Client: The target is a type II toxin-antitoxin system PemK/MazF family toxin from Actinomycetes.

Target sequence: MRRGEVWDYRSISRTRRVLVVSAEALNTAGVPIIVDVTDIEPGSPALLLLAVGLGTELGGWARCRSISTGDPARFETLVGRASVEAMEQVDMALSAALSL

Starting nanobody, numbered sequentially along the chain: QVQLVESGGGLVQPGGSLRLSCAASGFSFSGDYRVTMGWFRQAPGQGLEAVAAIIVNDGSTYYADSVKGRFTISRDNSKNTLYLQMNSLRAEDTAVYYCAAAVGYYSEPGYQKNYWGQGTLVTVSS

Folding the sequences together gives this model.
Amino acid sequence: MRRGEVWDYRSISRTRRVLVVSAEALNTAGVPIIVDVTDIEPGSPALLLLAVGLGTELGGWARCRSISTGDPARFETLVGRASVEAMEQVDMALSAALSL
Amino acid sequence: QVQLVESGGGLVQPGGSLRLSCAASGFSFSGDYRVTMGWFRQAPGQGLEAVAAIIVNDGSTYYADSVKGRFTISRDNSKNTLYLQMNSLRAEDTAVYYCAAAVGYYSEPGYQKNYWGQGTLVTVSS
């Protein structure tokens, strides 16, 4: 997996969609950092400004406050890749969510 | 082409007030868009912090705990402009303030584009 890729990811109880946001050094080392992708519209103004629209083809919104480490064995299907423009917006949303 | 242009920053003493403005062009607050606007700030050597936000369409607001009771977000749809009224200013409010917008369509729920202004400097100093 590489930064900017959107995957179907097998959780313990269900498949969910994730966006890879980690540097390639982490991806190559098998410790990717991911955010959730959801089709559920964020419920507050702050959450809307911290969400990045990826489009319905990729599953809706990158939920940049929902950061986790991915298990490489659970990445099942590559759905697509977020645009360069979308990843720039993800960078800003992560910075805001983490107070960087 | 969407633009967000901030103004109203400057030097103010502690306890003072400023009003920031963000003039939006390239979309309408009164159109078919779903529009969310907000203010972020970045102090020298610090990370980016969400300050206040508003869903333009229904007036729902958010405030960071550090500014509740002191800052008020508002907008004027006829001028396509977002405001931040900042009262009882403190030294820790010193930062560059950025206007941000999330603009989508009601007909395409999962689509939105995010825009950022260039920033306006607020300095709170004796």

Consultant: All structures and binding outcomes here are computed predictions, not measurements.

Client: In the first trial, how does P109R in the binder's CDR3 look for binding?

Consultant: Unremarkable, with predicted binding about the same. The proline only grazes target W61, while arginine lies against it. That added contact brings no evident benefit, so the starting design remains the parent, the design on which edits are made.

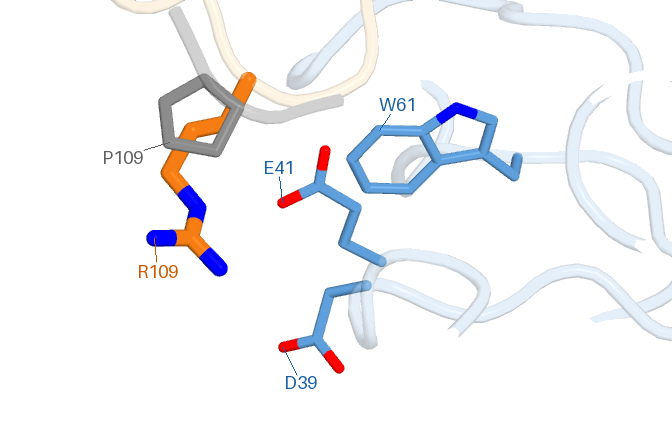
P109R near target D39, E41 and W61, with the old side chain gray, the new one orange and target residues blue. Only one of the repeated predictions is pictured each time, with dashes for its possible hydrogen bonds; the discussion ignores those that don't recur across predictions.

Client: Classify the effect of Y62V with A100K on binding as increased, decreased or unchanged.

Consultant: Decreased, by prediction. In the parent, Y62 of CDR2 rests on target A46, and A100 of CDR3 brushes target L49. The variant has no reliable pose. Valine may be too short, or lysine may bring charge against a hydrophobic helix, but the trial cannot separate the two. Neither is kept.

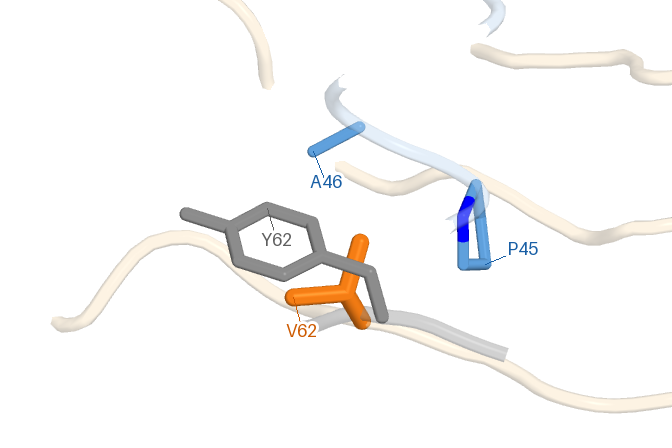
Y62V beside target P45 and A46.

Client: What is the impact of Q112Y with N114S, both in CDR3, on binding strength?

Consultant: Predicted strength decreases. Binder Q112 hydrogen-bonds to the backbone of target L48 and A51 and leans on W61. Binder N114 also bonds to the A51 backbone, and it meets target Q89 through packing and a backbone hydrogen bond. The new contacts are uncertain, but the pair probably disturbs this network. The parent stays.

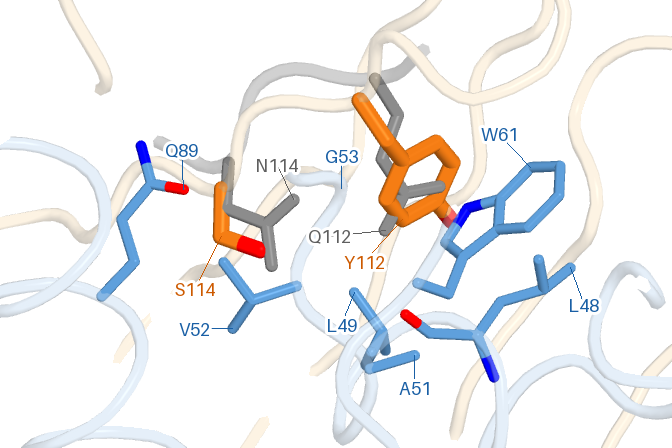
Q112Y and N114S among target L48, A51, W61 and Q89.

Client: How does Q112Y alone affect the thermodynamic favorability of binding?

Consultant: It is predicted to go down, so this edit is harmful even without N114S and is dropped. The tyrosine cannot be placed with confidence. Glutamine's slender amide suits exposed target backbone, and a rigid ring presumably cannot reproduce its bonds to target L48 and A51.

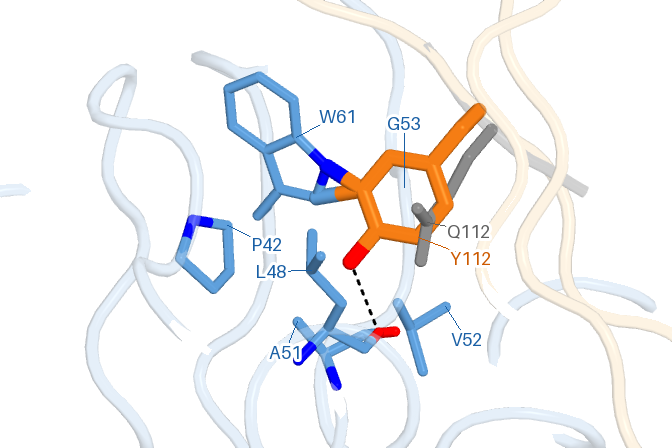
Q112Y with target L48, A51 and W61.

Client: True or false: compared with the parent, I55V with N114Y changes binding very little.

Consultant: False; modelled binding deteriorates, and the parent stands. I55 in CDR2 covers target P45 and L48, and valine is a carbon shorter. N114Y removes the amide that reaches the backbone of target A51. Either could matter, and there is no dependable structure to consult.

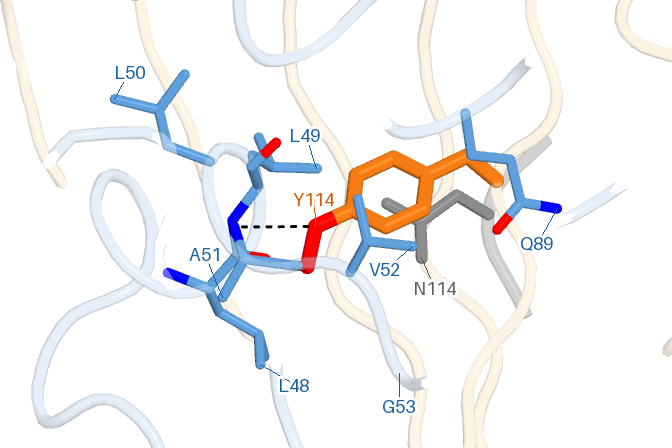
N114Y near target L49, A51 and Q89.

Client: Does S60E with Q112Y bring about stronger binding than the parent's?

Consultant: No, binding is expected to weaken, and the pair is discarded. S60 in CDR2 just skims target P45, and the variant's pose is unresolved. Since Q112Y is unfavorable alone, losing the glutamine could account for this without any harm from S60E.

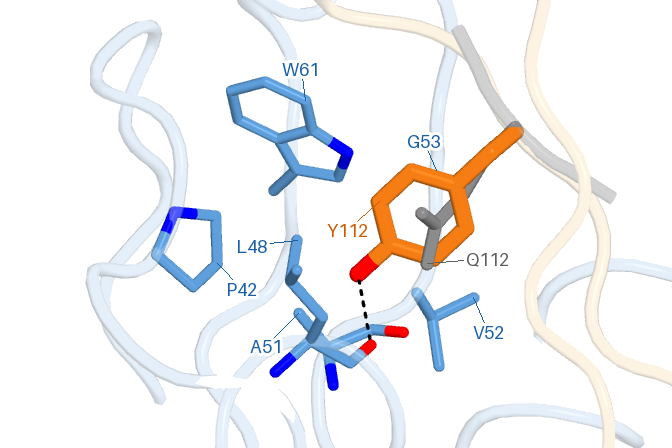
Q112Y beside target L48, A51, G53 and W61.

Client: How does G38M with A53Y look for binding?

Consultant: Poor; predicted binding deteriorates. G38 in CDR1 lies at the edge of target L49, and A53 in CDR2 sits against target P45. Much larger side chains may crowd that helix, though without a trustworthy pose this is only an inference. Neither edit carries forward.

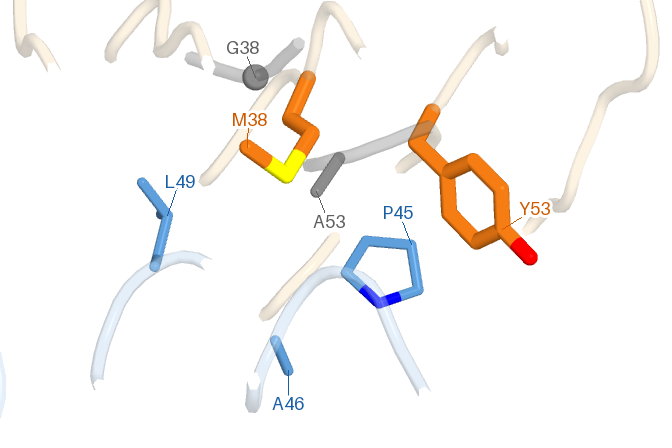
A53Y and G38M with target P45, A46 and L49.

Client: Is binding increased, decreased or unchanged by K113N in CDR3?

Consultant: Increased, in the prediction. The lysine has no consistent partner on the target, whereas asparagine lightly touches target Q89. Meanwhile, binder Q112 loses its packing against target W61. A short, neutral amide may fit better beside the hydrogen-bonding residues, but such a faint contact explains little. K113N joins the parent.

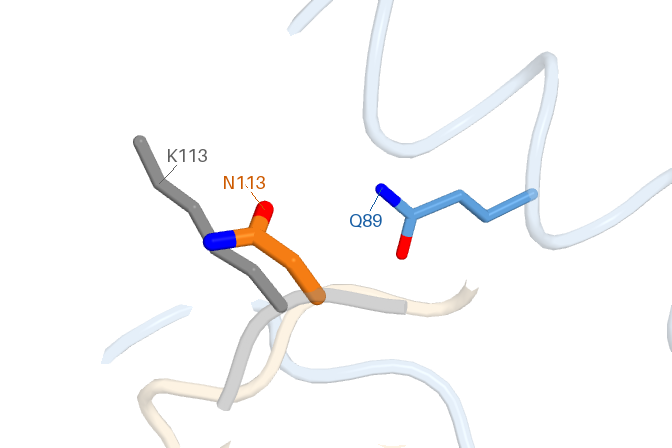
K113N next to target Q89.

Client: Identify the impact of Y111S, also in CDR3, on binding strength.

Consultant: Computed strength increases. Tyrosine lies against target G55, while serine makes no lasting contact. Elsewhere, binder Q112 regains target W61 and binder R34 picks up target L48, although binder A102 and W116 lose their packing on target L49 and A96, respectively. Removing the ring may let the loop settle more comfortably. The parent now carries Y111S and K113N.

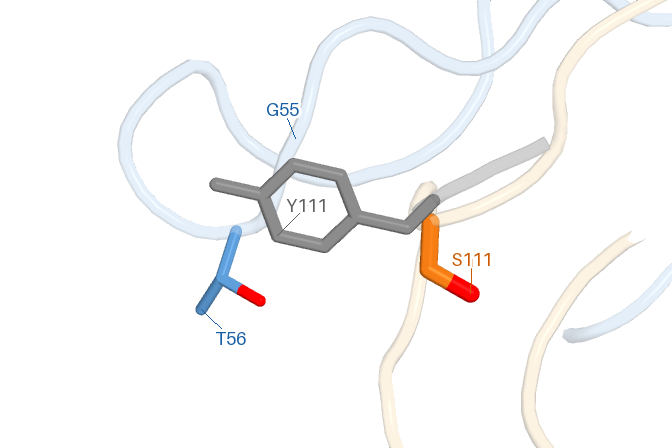
Y111S beside target G55 and T56.

Client: How is the favorability of binding affected by N114R?

Consultant: It goes down sharply in the prediction, and the edit is rejected. The parent's asparagine links the backbone of target A51 with target Q89. No credible pose emerges for arginine. It can donate hydrogen bonds too, but is probably too long for the geometry that asparagine satisfies.

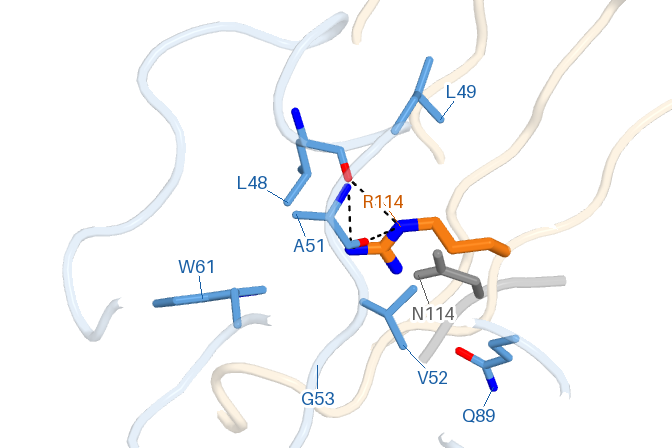
N114R among target L48, A51, W61 and Q89.

Client: True or false: R34E in CDR1 makes very little difference to binding.

Consultant: False; predicted binding deteriorates greatly. Arginine forms a salt bridge with target E41 and lies against both E41 and target L48. Glutamate puts a negative charge close to E41, probably turning attraction into repulsion. A new hydrogen bond from binder N114 to the backbone of target L49 does not compensate, so R34 stays.

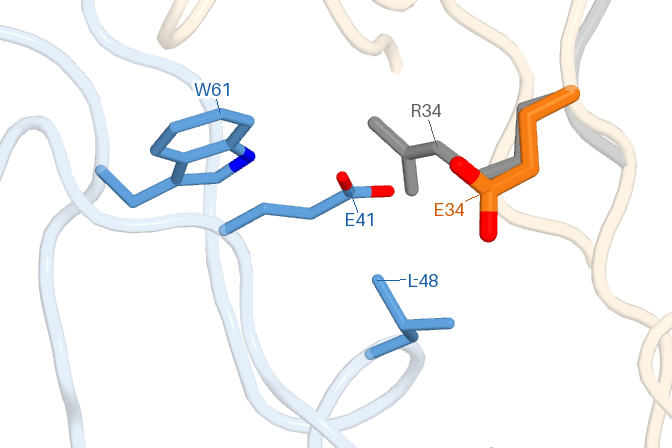
R34E with target E41, L48 and W61.

Client: Does S60E by itself give stronger binding than the parent's?

Consultant: No; modelled binding roughly matches it. Glutamate makes fuller contact with target P45 than serine does, and binder A102 again meets target L49. The position seems to tolerate a longer, charged side chain without profiting from it, and the parent keeps serine.

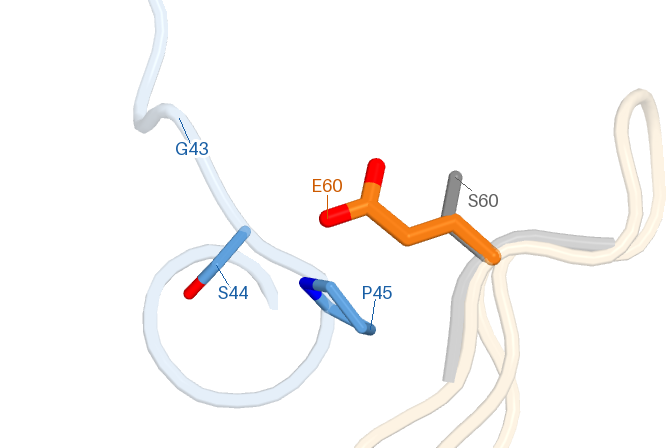
S60E near target G43, S44 and P45.

Client: How do M37W in CDR1 and G110F in CDR3 look together?

Consultant: Very poor; predicted binding falls steeply. Binder position 37 only grazes target L49 with either side chain. F110 keeps glycine's backbone-to-backbone hydrogen bonds with target L54 and G55, and adds packing against target D39, G55, T56, G60 and W61. Other contacts appear too, including a hydrogen bond from binder N113 to target Q89.

However, binder R34 loses its packing on target E41 and L48, and framework F40 loses target A96. The added bulk may shift the binder off established contacts, though neither edit can be singled out. Both are dropped.

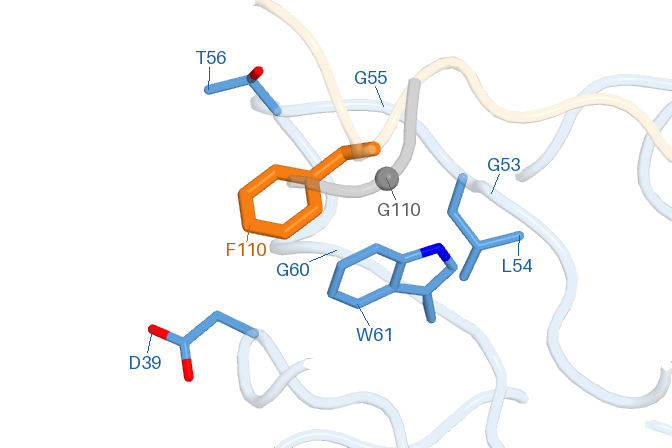
G110F among target D39, L54, G55, T56, G60 and W61.

Client: How would you classify the effect of Y62F with A100V on binding?

Consultant: Increased, according to the prediction. Phenylalanine rests on target A46 as tyrosine does, and valine, like alanine, only brushes target L49. Binder R34 loses its contact with target L48. These contacts do not explain the gain. Both edits add hydrophobic character beside a nonpolar helix, which may help, but neither is tested alone. Both enter the parent.

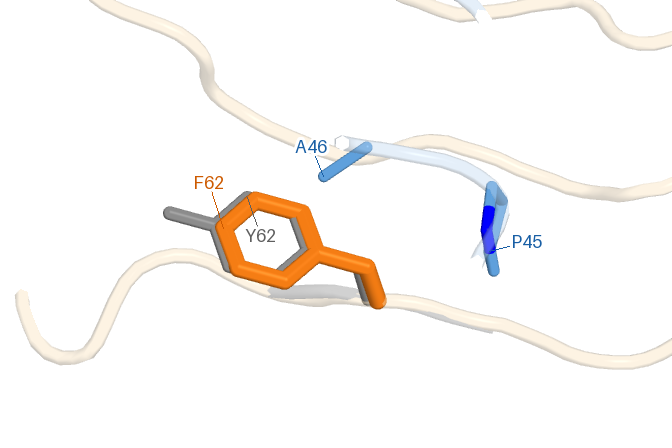
Y62F beside target P45 and A46.

Client: What impact does G38N with P109Q have on binding strength?

Consultant: Expected strength decreases greatly, so the parent is retained. There, P109 lies against target W61 and makes a backbone hydrogen bond to target T56, while G38 skims target L49. The variant's placement is uncertain. Asparagine may crowd the leucine with a polar group, or losing proline may loosen CDR3. P109R is tolerated in an earlier parent, which casts some suspicion on G38N without proving it responsible.

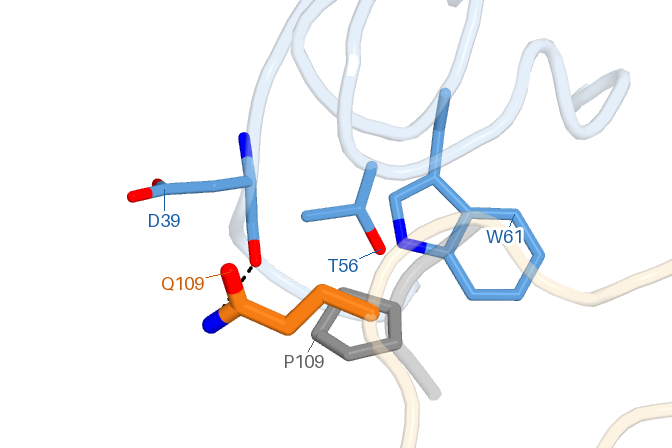
P109Q near target D39, T56 and W61.

Client: What does N114Y alone do to the thermodynamic favorability of binding?

Consultant: It is computed to drop a long way, and the edit is not kept. There is no reliable pose for tyrosine, but it likely cannot preserve asparagine's fit between target A51 and Q89. Together with N114R, this suggests that the site prefers a compact amide.

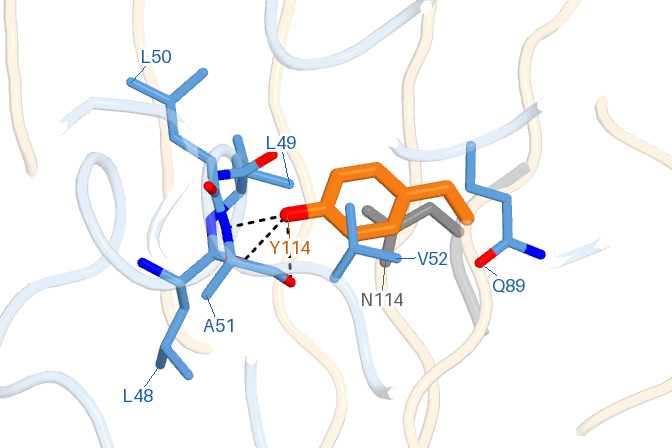
N114Y with target L48, L49, A51 and Q89.

Client: Which design is best overall?

Consultant: The one carrying Y62F, A100V, Y111S and K113N. It is predicted to bind far better than the start, and its interface is modelled with confidence.

Its sequence: QVQLVESGGGLVQPGGSLRLSCAASGFSFSGDYRVTMGWFRQAPGQGLEAVAAIIVNDGSTFYADSVKGRFTISRDNSKNTLYLQMNSLRAEDTAVYYCVAAVGYYSEPGSQNNYWGQGTLVTVSS

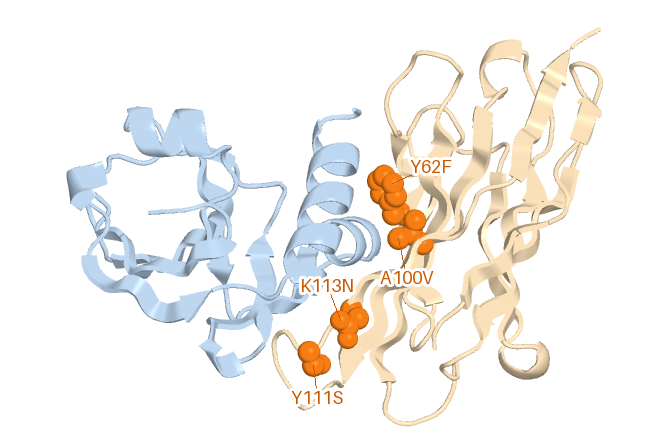
The whole final complex, with the target pale blue, the binder pale orange and side chains that differ from the start as orange spheres.

Client: What does this target want from a binder?

Consultant: The predictions favor a CDR3 that hydrogen-bonds to the target's backbone. That means glutamine at 112 for target L48 and A51, asparagine at 114 for target A51, and the backbone of G110 paired with target L54 and G55. Nearby, they favor a small serine at 111 and asparagine at 113, which bonds to target Q89 in the final model. Binder position 34 is best kept positive, opposite target E41.

They also favor a largely nonpolar cover for the target helix from P45 to L50, supplied by binder T36, F40, A53, I55 and F62, with V100 at its edge. F62 and V100 are supported only as a pair. The binder's framework residues F40, L48 and W116 meet the target helix around A96, though no trial edits them.

The changes to avoid are a negative charge at binder 34, tyrosine at 112 and large side chains at 114. Combined edits also suggest caution with added bulk at 37, 38, 53 and 110, and with valine at 62 alongside lysine at 100. Extra contact alone does not reliably improve predicted binding, so the predictions favor modest edits that preserve the backbone hydrogen bonds and the salt bridge.